# Designing a minibinder for single-stranded DNA-binding protein

The surface this binder covers on single-stranded DNA-binding protein is a patch of beta strands with a helix alongside, where hydrophobic side chains lie among charged ones. A neighboring loop and the target's acidic C-terminal tail complete the site. The binder has 91 residues arranged in three helices.

Target sequence: MASLNRVELIGNLGRDPEIRYTPGGTAVASFSLATSEKVKNKSGEWETRTEWHNIVLYARLAEVAGEYLSKGKSVYLDGKLKTRKWQDRDGKDRYTTEIIGDKLLMLGSKNGSIPDGSDDQPSNSQAHEDIPHDDTDPF

Starting binder: MSYLEMVEGLAEVLLSIIDEIDLIAEEYGDPEIRRRAKRMIGRLLDFQYDAVEALAAEESGEGEALRDVRDELNAMYREFLREVREYLRRR

The predicted pose of the binder on its target:
Amino acid sequence: MASLNRVELIGNLGRDPEIRYTPGGTAVASFSLATSEKVKNKSGEWETRTEWHNIVLYARLAEVAGEYLSKGKSVYLDGKLKTRKWQDRDGKDRYTTEIIGDKLLMLGSKNGSIPDGSDDQPSNSQAHEDIPHDDTDPF
Amino acid sequence: MSYLEMVEGLAEVLLSIIDEIDLIAEEYGDPEIRRRAKRMIGRLLDFQYDAVEALAAEESGEGEALRDVRDELNAMYREFLREVREYLRRR
């Protein structure tokens, strides 16, 4: 039986990512992502409609998000829908649909700050290596 | 190839390279290799802004920008591998 559950978004973060860790030590990042589109209203005028998405990232993507993303940043995101059930303080069932991200790409302009952890300069050495030339790129 | 398809391809390749670099650093458990991995990952993440700009500038729709970016990403990965091999040979 075939099925597909995939979401692709390009949008902007509504807040800084909230970072937490599972008991096993896996990073988890949560944030909202705004996507907008222009639609023609009943009067024939263009208006902007914004949809908000709840994003959850795990592991490396969560760490990248915590280190590199902040409110307003533009990203491409690919993932899947997952709806979780929870109870509010009145005991009523509530449902939240989240997008579990699989791929993340930072878009737009980055204000260029050189990474502060670069006390090591990138090496440009042409050290002679007896490494076979490989015409096949691994990626 | 559409812009969106190129962005998808870039995201896949970039994250695959970063994951592989991190795996290598974790496998060796050597602080110097981990430091070099972190530096290269930072360079890769910074490079994605230039890569996305190149994808957005392609007018042909043939995907040449993605190919050029993939070539650069692979070159950066091979640079990391060379640095690790050289370090291991000398320690």
């Amino acid at each position: 039986m075939a099925s597909l559950n995939r979401v692709e978004l390009i949008g902007n973060l509504g807040r800084d990512p909230e970072i937490r860790y599972t008991p096993g030590g896996t990073a988890v990042a949560s944030f909202s992502l705004a996507t907008s589109e222009k639609v023609k209203n009943k009067s024939g005028e263009w208006e902007t409609r914004t949809e908000w998405h709840n994003i959850v990232l795990y592991a490396r993507l969560a760490e990248v998000a915590g280190e590199y993303l902040s409110k307003g940043k533009s990203v491409y995101l690919d993932g899947k829908l997952k709806t979780r059930k929870w109870q509010d303080r009145d005991g009523k069932d509530r449902y939240t649909t989240e997008i579990i991200g699989d791929k993340l790409l930072m878009l737009g302009s980055k204000n260029g700050s050189i990474p502060d952890g670069s006390d090591d300069q990138p090496s440009n050495s042409q050290a002679h290596e007896d490494i076979p030339h490989d015409d096949t790129d691994p990626f | 190839m559409s812009y969106l398809e190129m962005v998808e391809g870039l995201a896949e390749v970039l994250l695959s390279i970063i994951d592989e670099i991190d795996l290598i650093a974790e496998e060796y458990g050597d602080p110097e290799i981990r430091r070099r991995a972190k530096r290269m990952i930072g360079r890769l993440l910074d490079f994605q802004y230039d890569a996305v700009e190149a994808l957005a500038a392609e007018e042909s729709g043939e995907g040449e920008a993605l190919r050029d970016v993939r070539d650069e990403l692979n070159a950066m990965y091979r640079e990391f591998l060379r640095e690790v091999r050289e370090y291991l040979r000398r320690r």

All structures and outcomes here are computed, so they are plausible predictions that no measurement has verified. Each variant is made from the best design so far, called the reference, and compared with it. Replacements are always in the binder.

1. The predicted outcome of arginine in place of Glu8, in helix 1, is improved engagement of the target. The glutamate forms a salt bridge with target Arg6 but also sits near the negative charge of the target's own Glu8. Arginine pairs with that target glutamate instead and still rests against target Tyr76. Turning repulsion into attraction probably explains the gain, and this variant becomes the reference.

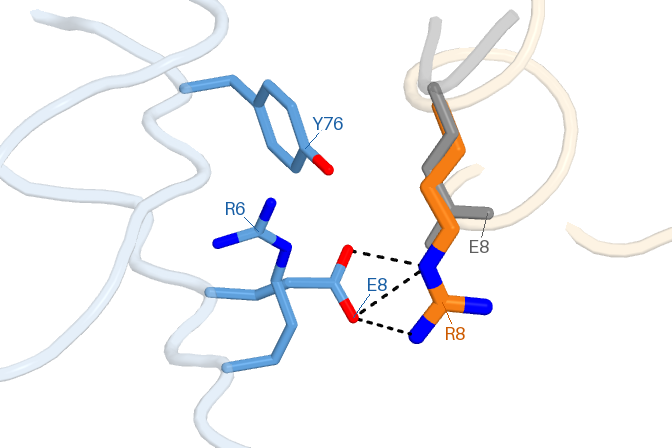
Arginine in place of Glu8 near target Arg6, Glu8 and Tyr76, with the old side chain gray, the new one orange and target residues blue. Here and below, any dashes link polar atoms that lie close in one sampled model; the discussion ignores those that don't recur across predictions.

2. Tyrosine in place of Gln48, in helix 2, is predicted to be far worse. Glutamine lies against target Leu105 and Met106 and hydrogen-bonds to the Met106 backbone. The tyrosine variant cannot be placed reliably on the target, so its contacts are unknown, though a rigid ring may be unable to reproduce that bond. Gln48 stays.

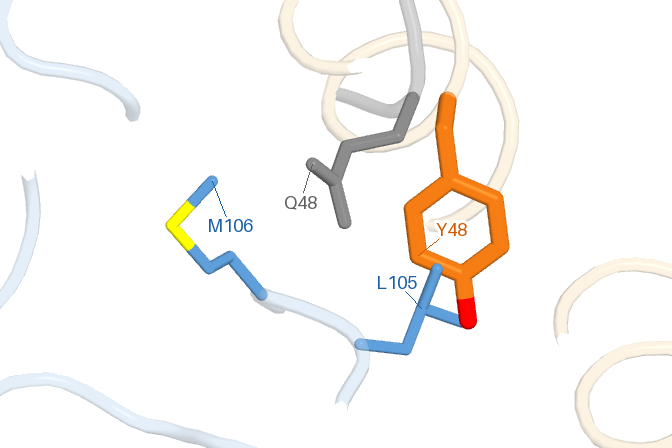
Tyrosine in place of Gln48, overlaid on the earlier pose, with target Leu105 and Met106.

3. With proline in place of Gly42, in helix 2, the modelled interaction is about the same. Either residue only grazes target Tyr68, although the binder shifts position. Proline usually strains a helix, and the contacts do not explain why it is tolerated here. The reference is unchanged.

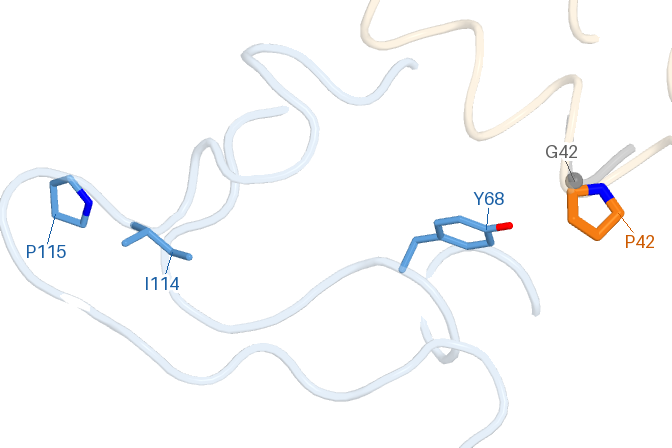
Proline in place of Gly42, with target Tyr68, Ile114 and Pro115.

4. The computed outcome of lysine in place of Arg43, in helix 2, is essentially no change. Both are positively charged, and neither keeps a lasting contact with the target. The binder moves and its Leu45 loses touch with target Met106, at no evident cost. The replacement is not kept.

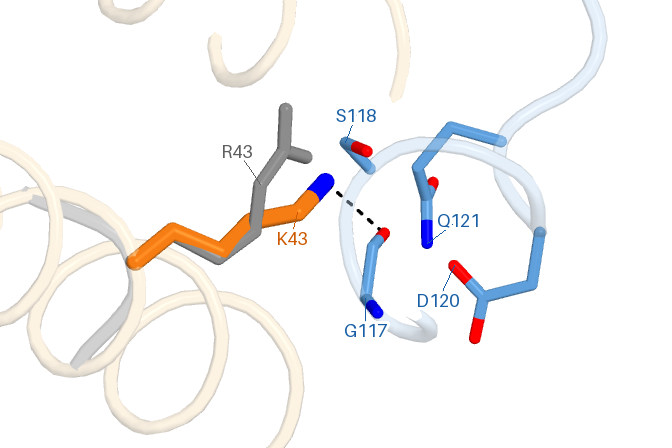
Lysine in place of Arg43, with the old binder overlaid on the new pose near target Gly117, Ser118, Asp120 and Gln121.

5. For aspartate in place of Arg8 together with leucine in place of Ile18, both in helix 1, the prediction is far worse. Aspartate gains a salt bridge to target Lys103 and a hydrogen bond to target Tyr76, but gives up the pairing with target Glu8 and brings negative charge close to both that residue and target Asp78. Leucine leans on target Arg60 as isoleucine does. The binder also shifts, parting its Leu45 from target Met106. Charge repulsion is a plausible cause, but the two replacements cannot be judged separately, and neither is kept.

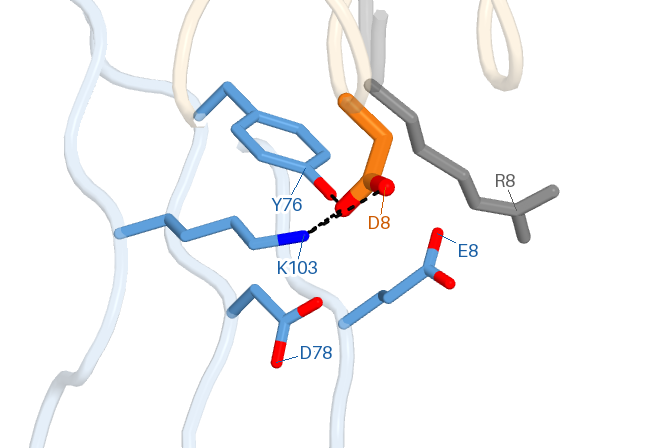
Aspartate in place of Arg8, with target Glu8, Tyr76, Asp78 and Lys103.

6. Once methionine stands in place of Gln48, the predicted interaction is severely undermined. Methionine still touches target Leu105 but loses both the packing and the backbone hydrogen bond at target Met106. As the pose changes, binder Val7 reaches target Leu107 and binder Leu10 leaves target Leu105. Methionine is close to glutamine in size, so this result and the tyrosine one suggest that the amide's hydrogen bond matters. The reference keeps glutamine.

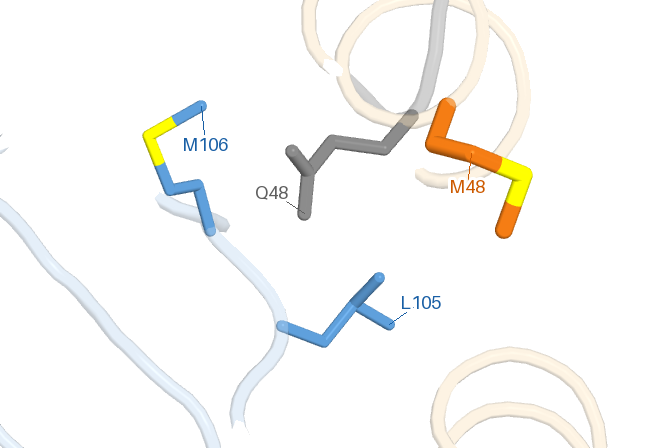
Methionine in place of Gln48, with target Leu105 and Met106.

7. The expected outcome of leucine in place of Tyr28, in helix 1, is no real change in engagement. Tyrosine lies against His128 and Ile131 in the target's tail and hydrogen-bonds to the Ile131 backbone. Leucine holds on to neither, which suggests that these contacts contribute little. The reference stands.

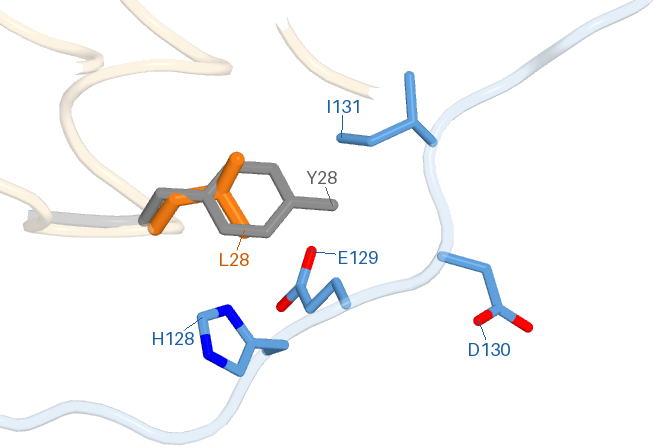
Leucine in place of Tyr28, with target His128 through Ile131.

8. Asparagine in place of Tyr28 is predicted to make about no difference. The tyrosine's contacts give way to a hydrogen bond between the binder's backbone and that of target Ala127. Aromatic, aliphatic and small polar residues all fare alike, so this position appears permissive. Tyr28 remains.

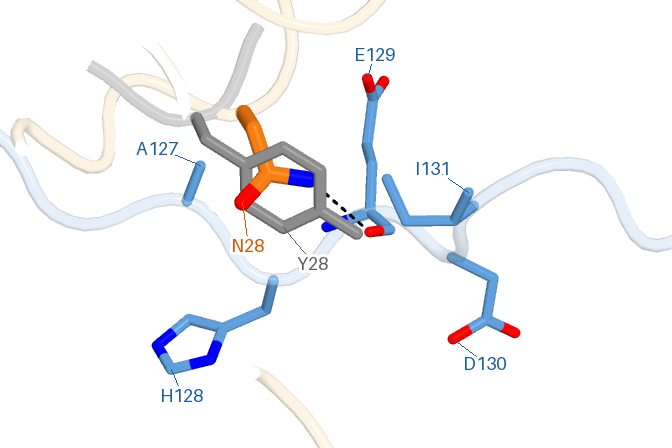
Asparagine in place of Tyr28, with target Ala127 through Ile131.

9. With leucine in place of Val7 in helix 1 and arginine in place of Asp71 in helix 3, the modelled interaction is strengthened. Valine rests on target Tyr76, whereas the longer leucine meets target Leu105. In the shifted pose, binder Ala11 also reaches Leu105, while binder Gln48 and Val52 leave it. At position 71, an aspartate close to the like-charged target Asp137 becomes an arginine that brushes target His133 and Asp137. Better hydrophobic fit, less repulsion or both could be responsible, and both replacements enter the reference.

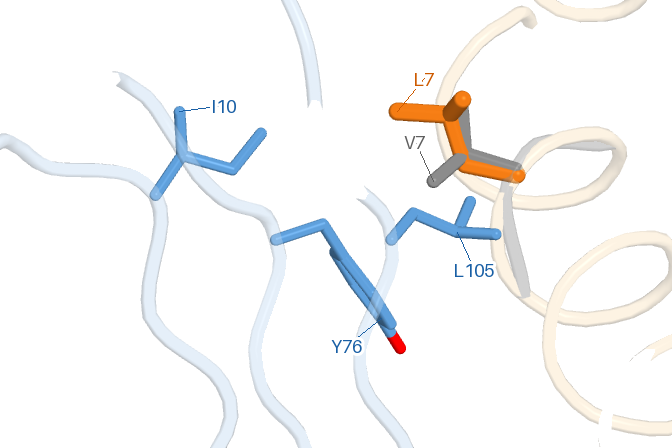
Leucine in place of Val7, with the old binder overlaid on the new pose near target Ile10, Tyr76 and Leu105.

10. The predicted outcome of alanine in place of Ser16, in helix 1, is no appreciable change. Both small side chains sit against the target's last residue, Phe139, so the serine hydroxyl seems dispensable. Binder Arg71 picks up a salt bridge with target Asp134, without a net benefit. The reference keeps serine.

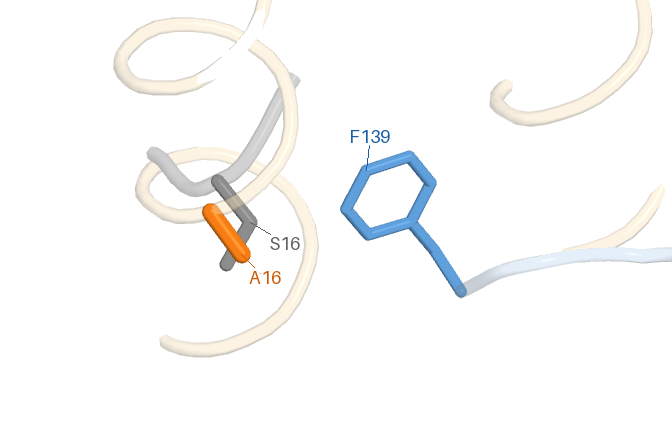
Alanine in place of Ser16, with target Phe139.

11. For phenylalanine in place of Ala11, in helix 1, the computed result is far worse. Alanine's methyl group nestles among target Tyr76, Lys103 and Leu105. With phenylalanine, no dependable binding arrangement emerges. The helix probably lies too close to the strands here to admit a large ring, and Ala11 stays.

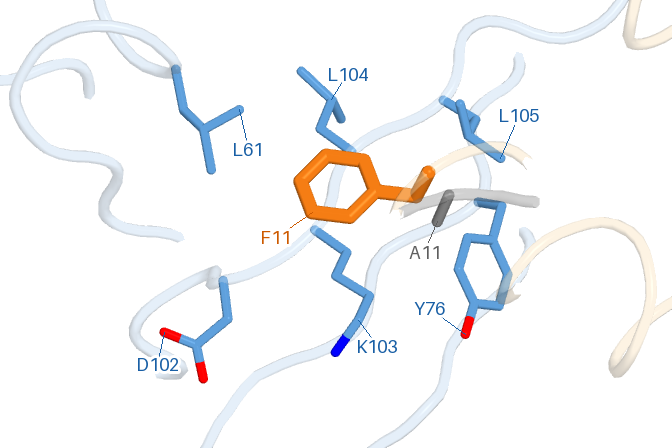
Phenylalanine in place of Ala11, with target Leu61, Tyr76 and Asp102 through Leu105.

12. With alanine in place of Arg8 and phenylalanine in place of Leu45, in helices 1 and 2, the predicted interaction is greatly weakened. Alanine avoids the arginine's closeness to positively charged target Arg6, but loses the salt bridge to target Glu8 and only skims target Tyr76 and Lys103. Phenylalanine meets the same target residues as leucine, namely Val64, Tyr68 and Met106, while binder Asp19 gains a salt bridge to target Arg60. The lost charge pair, the bulkier ring or both may be at fault. Neither replacement is kept.

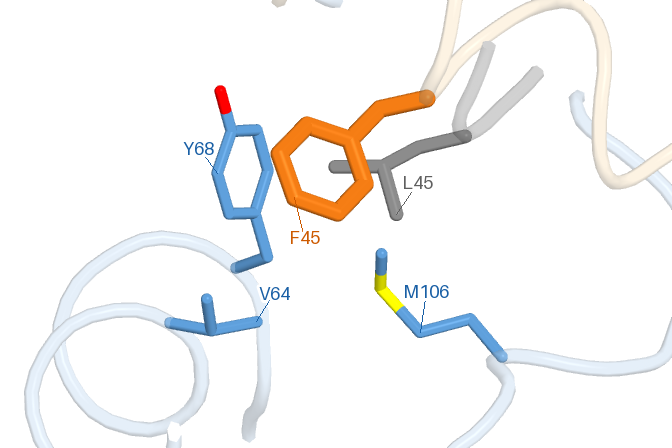
Phenylalanine in place of Leu45, with target Val64, Tyr68 and Met106.

13. The modelled outcome of histidine in place of Glu79, in helix 3, is little or no change. Glutamate has no persistent partner on the target, and histidine only just reaches target Gln126. Binder Arg82 gains a hydrogen bond to target His128, another tail contact with no apparent payoff. The reference stands.

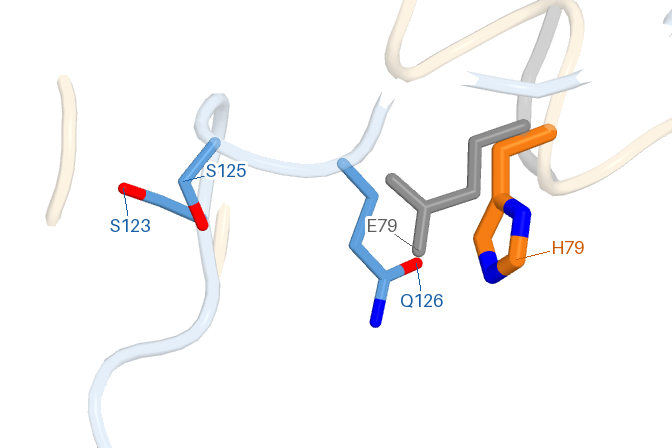
Histidine in place of Glu79, with target Ser123, Ser125 and Gln126.

14. Asparagine in place of Leu7 is predicted to be much worse. Both residues touch target Leu105, but a polar amide probably pays a price for shedding water against that hydrophobic side chain. Elsewhere, binder Leu45 loses target Met106, while binder Arg8 and Gln48 gain contact with target Tyr76 and Leu105, respectively. Keeping a neighbor does not guarantee keeping a favorable interaction. Leu7 stays.

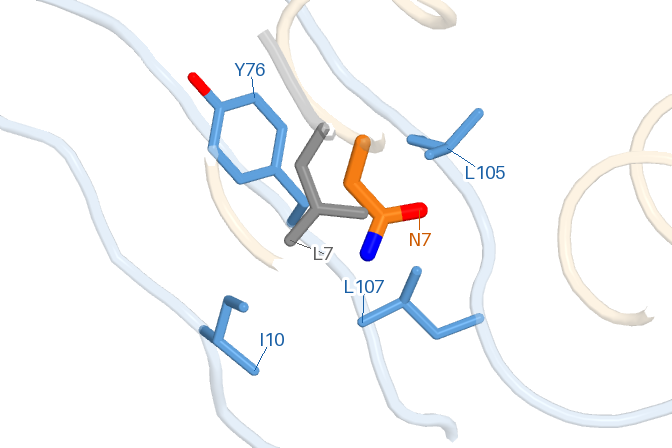
Asparagine in place of Leu7, with target Ile10, Tyr76, Leu105 and Leu107.

15. Once glutamate stands in place of Leu45, the computed interaction is undermined. Glutamate keeps the leucine's target neighbors, Val64, Tyr68 and Met106, and adds a salt bridge to target Arg60. However, the binder shifts and its Asp22 loses its own bridge to Arg60. The variant seems to trade one charge pair for another while putting a charge on a hydrophobic patch. The reference keeps leucine.

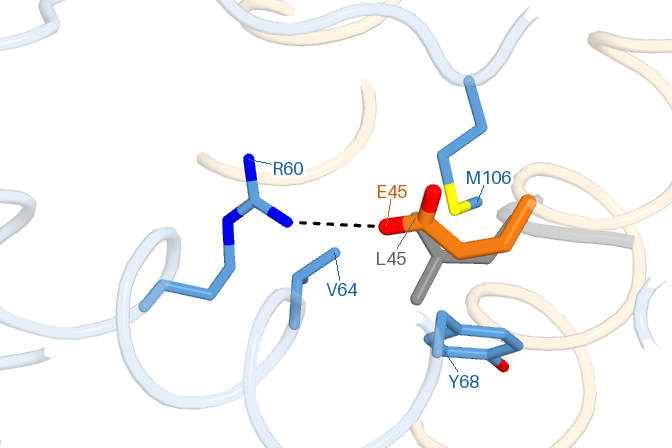
Glutamate in place of Leu45, with target Arg60, Val64, Tyr68 and Met106.

16. The predicted outcome of tryptophan in place of Leu15, in helix 1, is a large improvement in engagement. In the reference, leucine touches only target Leu61. Tryptophan spans Arg60, Leu61 and Val64 on the target's helix and Lys103 on its strand, and hydrogen-bonds to the backbone of target Leu104. The pose adjusts, returning binder Gln48 to target Leu105. The broad indole ring likely fills space that leucine leaves open, with its NH supplying a polar anchor. This variant becomes the reference.

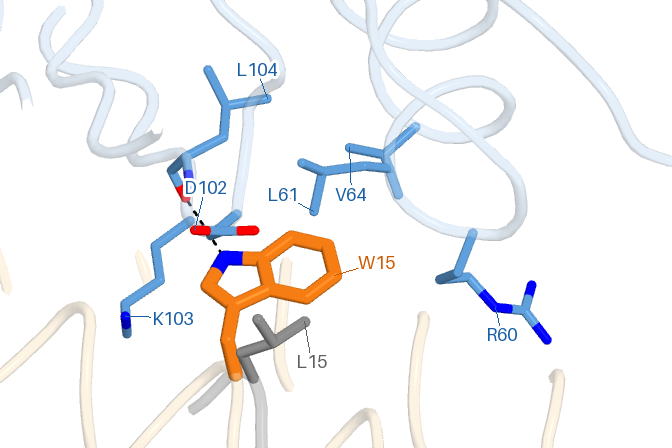
Tryptophan in place of Leu15, with target Arg60, Leu61, Val64 and Asp102 through Leu104.

17. For leucine in place of Tyr77, in helix 3, the prediction is about the same as for the reference. Tyrosine rests on target Pro138 and Phe139, whereas leucine finds no stable partner. As the binder moves, its Ser16 and Ile17 also release Phe139, and its Glu12 loses a salt bridge to target Lys103. These contacts apparently bear little load. Tyr77 remains.

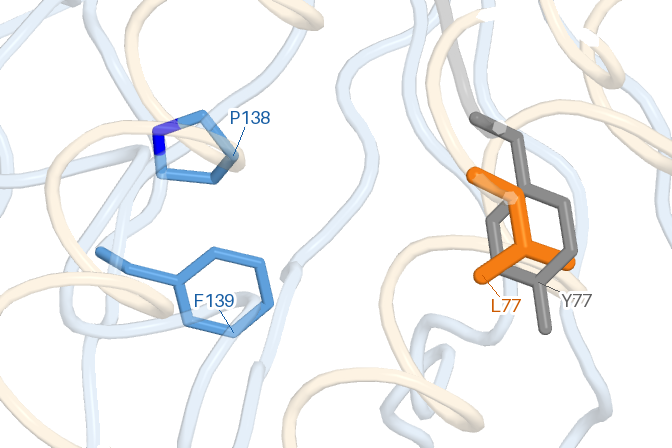
Leucine in place of Tyr77, with target Pro138 and Phe139.

18. With arginine in place of Glu20 in helix 1 and leucine in place of Arg82 in helix 3, the modelled interaction is roughly preserved. Position 20 lies against target Phe139 with either charge, and position 82 gives up only a glancing contact with target Ile131. Binder Asp46 gains a salt bridge to target Lys110 and binder Tyr49 meets target Tyr68, while binder Glu12 loses its bridge to target Lys103. These changes may be minor or may cancel out. Neither replacement is kept.

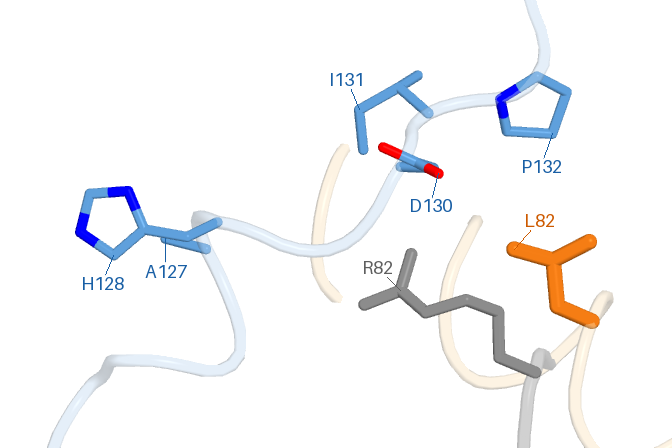
Leucine in place of Arg82, with target Ala127, His128, Asp130, Ile131 and Pro132.

The best design overall is variant 16, which carries leucine in place of Val7, arginine in place of Glu8, tryptophan in place of Leu15 and arginine in place of Asp71. It is predicted to engage the target far better than the starting binder, and its interface is modelled with confidence.

Final binder: MSYLEMLRGLAEVLWSIIDEIDLIAEEYGDPEIRRRAKRMIGRLLDFQYDAVEALAAEESGEGEALRDVRRELNAMYREFLREVREYLRRR

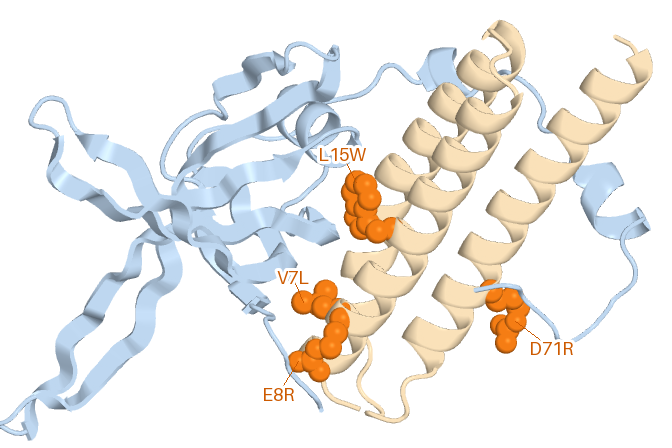
The whole final complex, with the target pale blue, the binder pale orange and the side chains that differ from the start as orange spheres.

The predictions favor a binder whose first two helices fit closely against the target's strands and adjoining helix. On binder helix 1, that means a hydrophobic residue such as leucine at position 7, a positive charge at 8 facing target Glu8, a small side chain at 11, and tryptophan at 15 to span helix and strand and bond to the backbone of target Leu104. On helix 2, they favor leucine at 45 against target Val64, Tyr68 and Met106, and glutamine at 48 to bond to the Met106 backbone.

Contacts with the target's tail appear to matter less, since the replacements tried at binder positions 16, 20, 28, 77, 79 and 82 leave predicted binding about the same. Arginine at 71 is favored only as part of a pair with leucine at 7. The predictions argue against a large ring at 11, a polar residue at 7, a negative charge at 45 and giving up the glutamine at 48. Removing the arginine at 8 also looks unfavorable, although its aspartate and alanine replacements each come with a second change.